# Side-chain replacements in a nanobody against SecB

The target was the protein-export chaperone SecB from Myroides odoratimimus.

Target sequence: MEQKENKARLQFENFVVPEFYAQKIVDDSGFENIFDLEPRAVISRKEKQFHISIAIELVDLDSGIKINMLGIGVFSYDVGNEEELLSYMGLNGPAIVFPYLRSFISTYTANSGLNTVTIPTLNLSMFKQSIIENIIDLDNE

Starting nanobody, numbered sequentially rather than by an antibody scheme: QVQLVESGGALVQPGGSLRLSCAASGFSISSMWVRWYRQAPGKEREWVAGMDALIGRTSYEDSVKGRFTISRDDARNTVYLQMNSLKPEDTAVYYCNVFGREQYWGQGTQVTVSS

Predicted structure:
Amino acid sequence: MEQKENKARLQFENFVVPEFYAQKIVDDSGFENIFDLEPRAVISRKEKQFHISIAIELVDLDSGIKINMLGIGVFSYDVGNEEELLSYMGLNGPAIVFPYLRSFISTYTANSGLNTVTIPTLNLSMFKQSIIENIIDLDNE
Amino acid sequence: QVQLVESGGALVQPGGSLRLSCAASGFSISSMWVRWYRQAPGKEREWVAGMDALIGRTSYEDSVKGRFTISRDDARNTVYLQMNSLKPEDTAVYYCNVFGREQYWGQGTQVTVSS
Repeated sequence: MEQKENKARLQFENFVVPEFYAQKIVDDSGFENIFDLEPRAVISRKEKQFHISIAIELVDLDSGIKINMLGIGVFSYDVGNEEELLSYMGLNGPAIVFPYLRSFISTYTANSGLNTVTIPTLNLSMFKQSIIENIIDLDNE
Repeated sequence: QVQLVESGGALVQPGGSLRLSCAASGFSISSMWVRWYRQAPGKEREWVAGMDALIGRTSYEDSVKGRFTISRDDARNTVYLQMNSLKPEDTAVYYCNVFGREQYWGQGTQVTVSS
């Protein structure tokens, strides 16, 4: 007899940073402040697993730093309800991943002899529709 | 140019074994989500096995579990599917699929299991 009452319906498995670039701005001519986030979701329904990736481009002239970063949160799930799954990818997943990305940048800048940068708190629900509309479903071309 | 090329498909007797290869060029598979699919004539393509490098997890469709093993050799930039105890219902074209920043598909390799 198998018991499932202790399994999480959504599990956060890992956060990884496959791409990271940081540069000190010595001469700020030709630079503008930039803060762009591009969250995306990729799912395999057969494996019951999805990734939330957040790409960030940050140019902060006050701190004198440029950062490009890709952070990926990996999740597994055990639900059949499509509406709930879309909510996981559009809301819960991004809300879990974003603090990791924010912490990474703050820790990197604090420990690198650069001015510490902390990216602002965002209303992550603003990304829900864009994420859901652009889901990459690996099992359905 | 980015490319995935499958090989190793053959005609085998039931109970036999094959190893399929999927060689990648133009990109590295080392941090990618790798999957095998198959498609029998007149049927929908179905997922067979997957390996997500970011968490080191492998997974298998129920009918192949215990018989098939997905693996990879990062030095050769190649994914493998070891298929043991082959059955006639395993007859299909097998496709390699890889996802990183983009999704790539191979052209397929034919496996035929027939006595």

All structures and effects on binding were computed predictions, not measurements.

## Trial 1: Arg35Tyr, Asp52Gly, Ile55Ser, Arg101Glu

When Arg35Tyr, Asp52Gly, Ile55Ser and Arg101Glu were introduced, binding was predicted to weaken greatly, leaving the starting design as the current lead. Binder Arg35 had formed salt bridges with target Glu47 and Asp139, and Arg101 with target Glu19. Asp52 had hydrogen-bonded to target Gln49 and His51, while Ile55 lay against target Glu13 and Val74. The variant could not be placed reliably, perhaps because it lost positive charge facing an acidic surface.

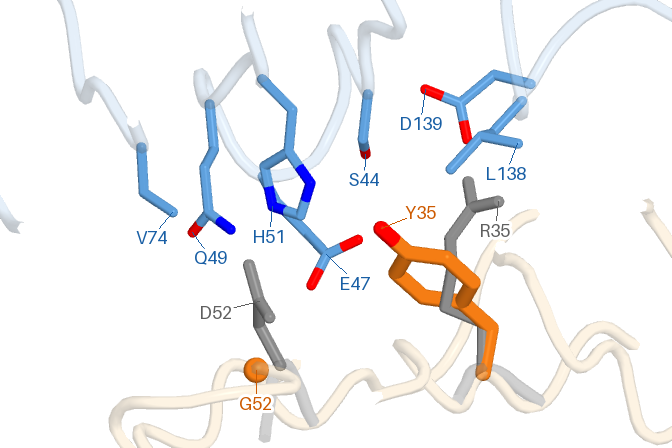
Arg35Tyr and Asp52Gly overlaid on the earlier pose near target Glu47, Gln49, His51 and Asp139, with old side chains gray, new ones orange and target residues blue. These views use one predicted model apiece and draw its polar contacts as dashes; the text follows the consensus of the predictions, so the two can differ.

## Trial 2: Arg35Lys, Asp52Glu, Leu54Tyr, Ser59Gln

For the Arg35Lys, Asp52Glu, Leu54Tyr and Ser59Gln variant, predicted binding strength shrank sharply. Binder Leu54 had nestled among target Val16, His51, Ile72 and Val74, and Ser59 had hydrogen-bonded to target Glu47. No dependable pose emerged. Charges were conserved, which suggested that size and geometry also mattered.

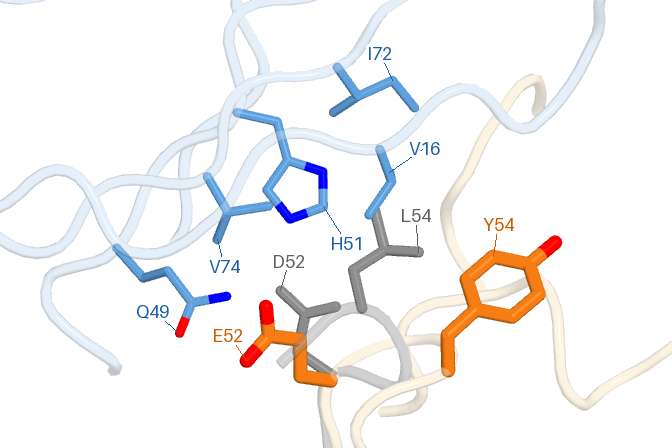
Leu54Tyr and Asp52Glu overlaid on the earlier pose near target Val16, Gln49, His51, Ile72 and Val74.

## Trial 3: Val34Tyr, Gly100Ser

What Val34Tyr and Gly100Ser did to predicted binding was strengthen it, and the variant became the current lead. Neither position, in CDR1 and CDR3 respectively, contacted the target steadily before or after. Nearby, binder Met32 gained packing against target Ile72, and Trp33 against target Val42 and Phe50, although binder Leu54 and Ser59 lost hydrogen bonds. The benefit may have come indirectly, through loop shape.

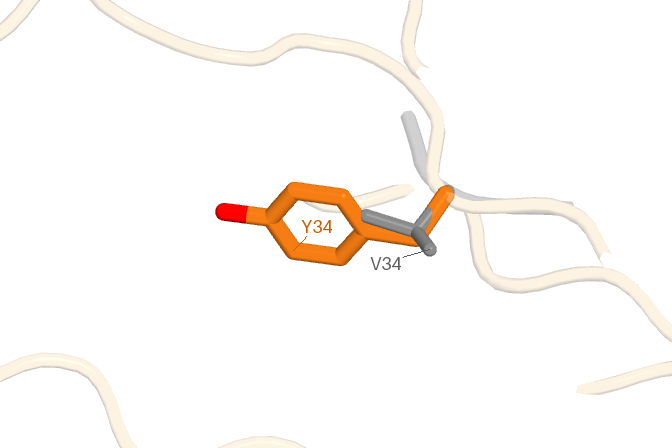
Val34Tyr, with no target residue close enough to draw.

## Trial 4: Ile55Lys, Gln103Tyr

With Ile55Lys and Gln103Tyr, binding was expected to fall far below that of the current lead. In CDR3, Tyr103 kept the contact with target Leu138, reached Ile136 and hydrogen-bonded to the target backbone at Asp137 and Leu138. In CDR2, Lys55 still touched target Glu13 but lost Val74. Giving up that hydrophobic contact may have outweighed the tyrosine's additions.

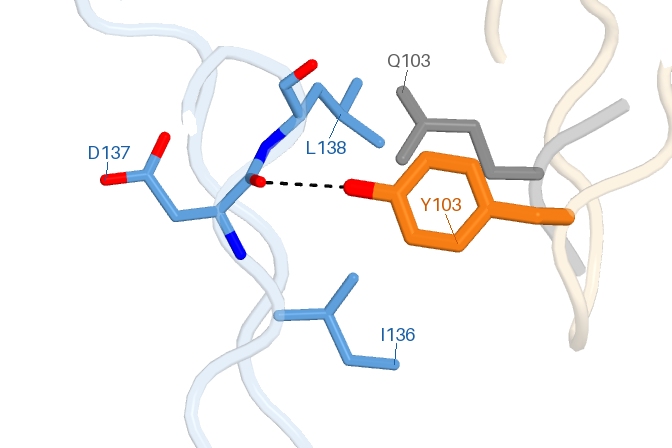
Gln103Tyr beside target Ile136, Asp137 and Leu138.

## Trial 5: Arg35Trp, Asp52Glu, Ser59Asn, Phe99Tyr

Here Arg35Trp, Asp52Glu, Ser59Asn and Phe99Tyr were examined, and modelled binding was greatly diminished. Binder Trp35 rested against target Ser44, Leu138 and Asp139 but lacked arginine's salt bridges and its bond to the Leu138 backbone. Glu52 kept a hydrogen bond to target His51 but not Gln49, while Asn59 and Tyr99 retained their positions' partners. The lost polar contacts seemed the likeliest cause.

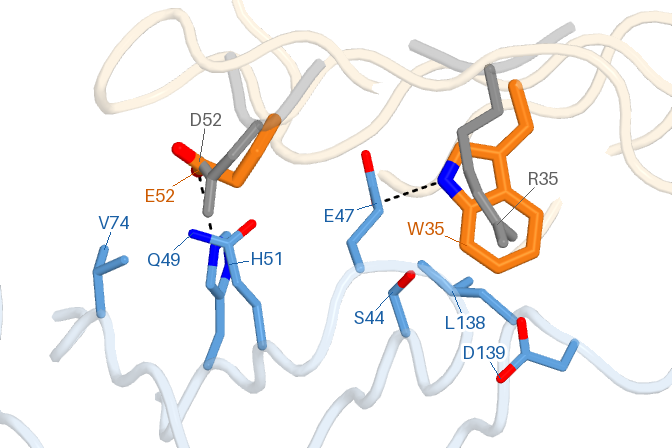
Arg35Trp and Asp52Glu near target Ser44, Glu47, Gln49, His51, Leu138 and Asp139.

## Trial 6: Arg35Pro, Gly50Asn

Arg35Pro with Gly50Asn was computed to be a strongly affinity-reducing change. The complex was too uncertain to assign new contacts. Proline could not supply the salt bridges of binder Arg35 and might have distorted the backbone. Binder Gly50 had only grazed target Glu47, possibly leaving little room for asparagine.

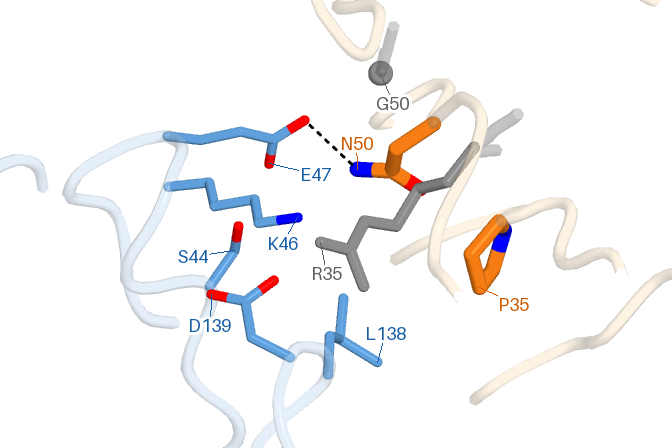
Arg35Pro and Gly50Asn near target Lys46, Glu47, Leu138 and Asp139.

## Trial 7: Arg35Ile, Arg101His

Introducing Arg35Ile and Arg101His was predicted to weaken binding severely. Binder Ile35 kept only the packing against target Leu138. His101 gave up the salt bridge to target Glu19 and instead met target Glu38, Arg40, Ser53, Ala55 and Leu70, hydrogen-bonding to Arg40 and Ser53. These new contacts apparently could not replace the lost charge pairs.

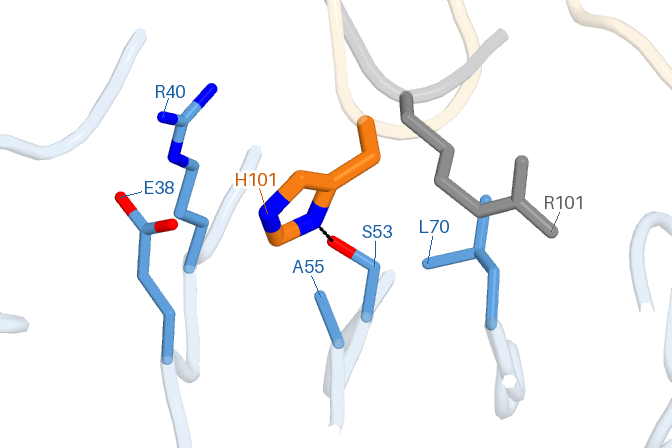
Arg101His near target Glu38, Arg40, Ser53, Ala55 and Leu70, with the old binder overlaid on the new pose.

## Trial 8: Ser30Gly, Asp52Ser

For the Ser30Gly and Asp52Ser variant, computed binding strength shrank. Binder position 30 had no stable contact in either form. The shorter Ser52 kept a hydrogen bond to target Gln49 but not His51, and binder Leu54 lost its packing against target His51 and Ile72. Aspartate may therefore have helped seat CDR2 against the target's strands.

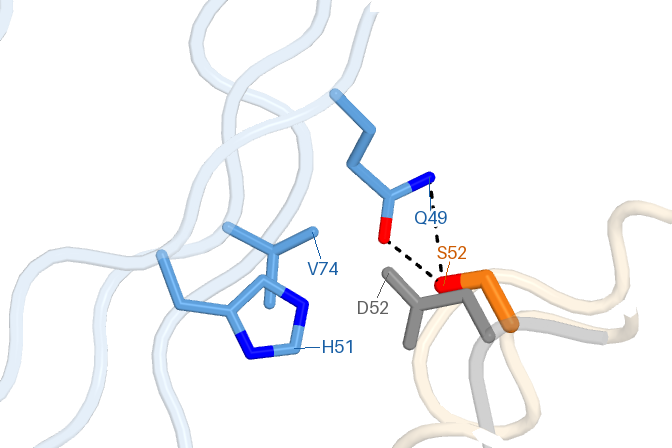
Asp52Ser beside target Gln49, His51 and Val74.

## Trial 9: Arg35His, Asp52Gln

The predicted effect of Arg35His and Asp52Gln was to weaken binding greatly. Binder His35 hydrogen-bonded to target Glu47 and touched Leu138, but formed no salt bridges. Gln52 bonded to target His51 and merely packed against Gln49 and Val74. Histidine, shorter and mostly neutral, was probably a poor substitute for arginine between acidic residues, though its effect was not isolated.

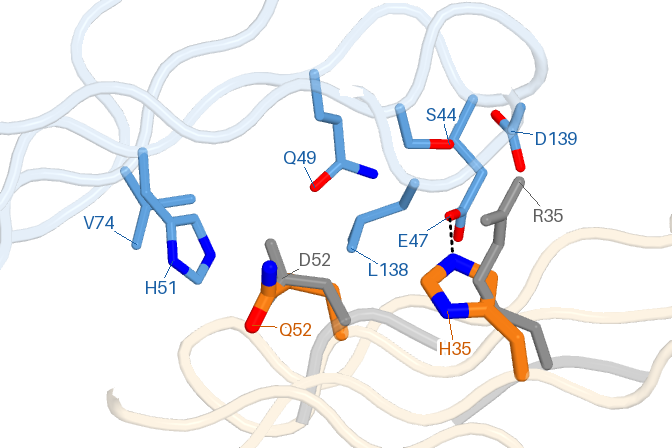
Arg35His and Asp52Gln near target Glu47, Gln49, His51, Leu138 and Asp139.

## Trial 10: Gly50Ser, Phe99His

Once Gly50Ser and Phe99His were in place, binding was expected to drop steeply relative to the current lead. Binder Ser50 and Ser59 gained hydrogen bonds to target Glu47, while binder Trp33 lost its own. His99 still met target Val42 and Leu138 but no longer Ile136. A smaller, more polar ring plausibly suited that hydrophobic patch less well.

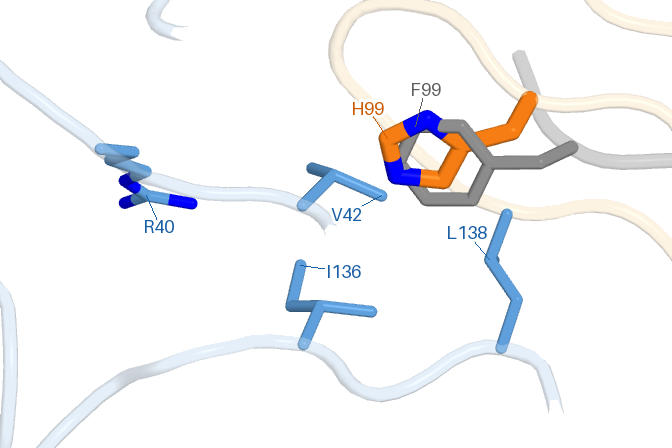
Phe99His beside target Arg40, Val42, Ile136 and Leu138.

## Trial 11: Trp33Phe, Arg57Val, Phe99Asp, Gln103Arg

This trial examined Trp33Phe, Arg57Val, Phe99Asp and Gln103Arg, which greatly diminished predicted binding. Binder Trp33 had covered target Val42, Ser44, Gln49, Phe50, His51 and Leu138. Arg57 had paired with target Glu13, and Gln103 had touched target Leu138. Without a reliable pose the cause remained uncertain, but a carboxylate at binder position 99 would likely be costly to bury among hydrophobic side chains.

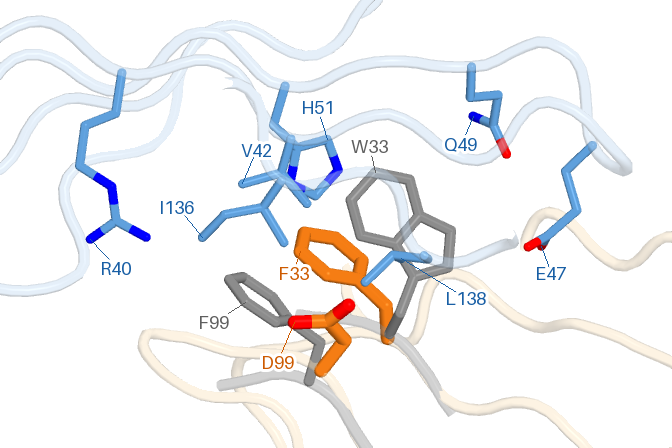
Trp33Phe and Phe99Asp overlaid on the earlier pose near target Val42, Glu47, His51, Ile136 and Leu138.

## Trial 12: Ile29Arg, Met32Leu

Ile29Arg with Met32Leu was modelled as an affinity-enhancing change, and both CDR1 replacements joined the current lead. Where Ile29 had made no lasting contact, Arg29 formed a salt bridge with target Glu19, which also gained a hydrogen bond from the backbone of binder Ser30. Leu32 lay against target Ile72 as methionine had. The new charge pair plausibly helped, despite binder Trp33 losing some packing, but the replacements were not tried separately.

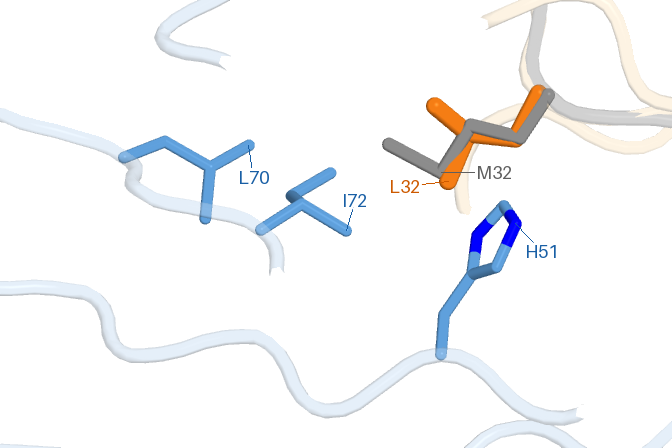
Met32Leu beside target His51, Leu70 and Ile72.

## Trial 13: Ser28Thr, Phe99Tyr

When Ser28Thr and Phe99Tyr were introduced, binding was predicted to stay about the same, and the current lead was kept. Binder position 28 had no steady partner either way. Tyr99 met target Val42, Ile136 and Leu138 just as phenylalanine had, suggesting that the ring did the work and the hydroxyl was tolerated.

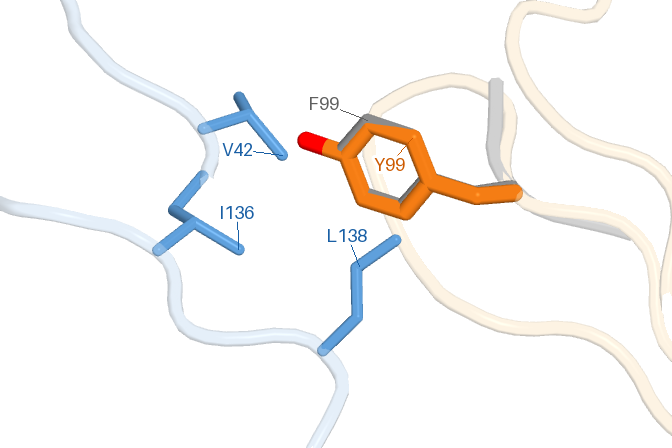
Phe99Tyr beside target Val42, Ile136 and Leu138.

## Trial 14: Ser30Ile, Gly56Asp, Phe99Tyr, Arg101Phe

For the Ser30Ile, Gly56Asp, Phe99Tyr and Arg101Phe variant, predicted binding strength grew, and all four were carried forward. Binder Ile30 traded a backbone hydrogen bond to target Glu19 for packing against target Pro18. Arg101 had by now only brushed target Ile136, whereas Phe101 settled against target Leu70. Asp56 made no stable contact, and Tyr99 kept the same partners. Elsewhere, binder Leu32 reached target His51, and the backbone of binder Met51 bonded to target Glu47. Added hydrophobic contact may have explained the gain, with Arg101 perhaps dispensable once Arg29 had taken over its salt bridge.

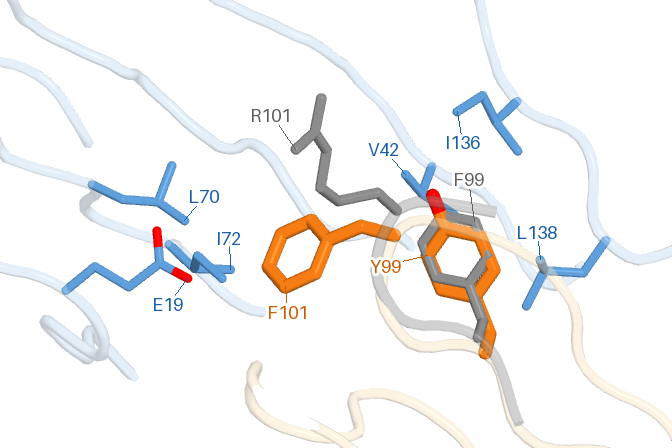
Phe99Tyr and Arg101Phe near target Glu19, Val42, Leu70, Ile136 and Leu138.

## Trial 15: Arg29Met, Trp33Tyr

What Arg29Met and Trp33Tyr did to modelled binding was weaken it sharply. Binder Met29 touched target Glu19 but could not form a salt bridge. Tyr33 hydrogen-bonded to target His51 and touched Glu47, but lost target Val42. The missing charge, the smaller ring or both could have been responsible.

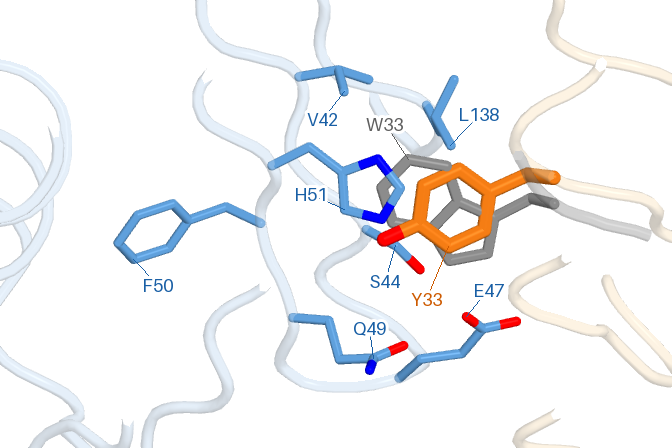
Trp33Tyr near target Val42, Ser44, Glu47, His51 and Leu138.

## Trial 16: Trp33Asn, Asp52Thr

With Trp33Asn and Asp52Thr, binding was expected to decrease greatly relative to the current lead. Binder Asn33 offered only a hydrogen bond to target His51 in place of tryptophan's broad packing. Thr52 bonded to target Gln49 instead of His51, and binder Leu54 also lost contact with that histidine. A small polar side chain probably could not fill the space left by the indole.

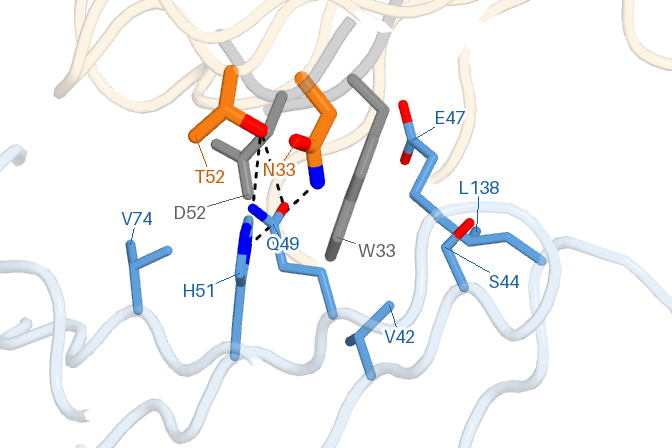
Trp33Asn and Asp52Thr near target Val42, Ser44, Gln49, His51 and Leu138.

## The final design

The best design came from trial 14 and was predicted to bind far better than the starting nanobody. It carried Ile29Arg, Ser30Ile, Met32Leu, Val34Tyr, Gly56Asp, Phe99Tyr, Gly100Ser and Arg101Phe, and its interface was modelled with confidence.

Final sequence: QVQLVESGGALVQPGGSLRLSCAASGFSRISLWYRWYRQAPGKEREWVAGMDALIDRTSYEDSVKGRFTISRDDARNTVYLQMNSLKPEDTAVYYCNVYSFEQYWGQGTQVTVSS

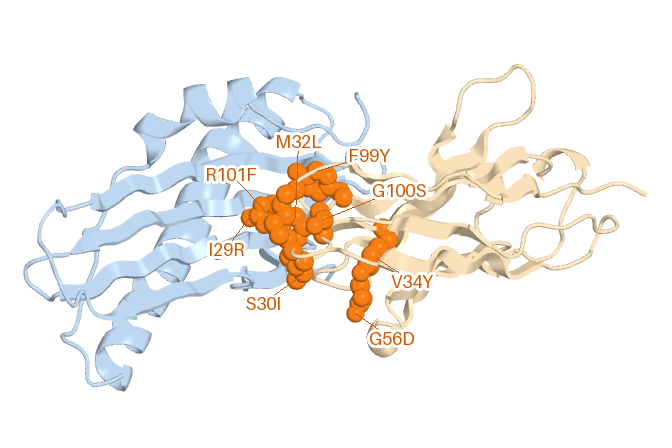
The whole final complex, with the target pale blue, the binder pale orange and side chains that differ from the start as orange spheres.

## What the predictions favored

The predictions favored a binder core of Trp33, Arg35 and Asp52. Position 33 suited a large aromatic spanning target Val42, Ser44, His51 and Leu138. Position 35 suited arginine, bridging target Glu47 and Asp139 while bonding to Ser44 and the Leu138 backbone. Position 52 suited a short carboxylate beside target Gln49 and His51. Every variant that altered this core fared worse, although always with several replacements at once.

Around the core, the favored design matched hydrophobic side chains to nonpolar patches: Leu54 to target Val16, Ile72 and Val74, Ile55 to target Val74, Leu32 to target Ile72, Ile30 to target Pro18, and Phe101 to target Leu70. Either phenylalanine or tyrosine served at binder position 99, against target Val42, Ile136 and Leu138. An arginine facing target Glu19, ultimately binder Arg29, was also favored, as was the binder pair Tyr34 and Ser100, which made no steady contact.

The predictions argued against even conservative-looking replacements in the core, against small polar or charged residues at binder positions 55 and 99, and, more tentatively, against enlarging binder Gly50. Extra hydrogen bonds elsewhere did not rescue variants that gave up the central salt bridges or the tryptophan.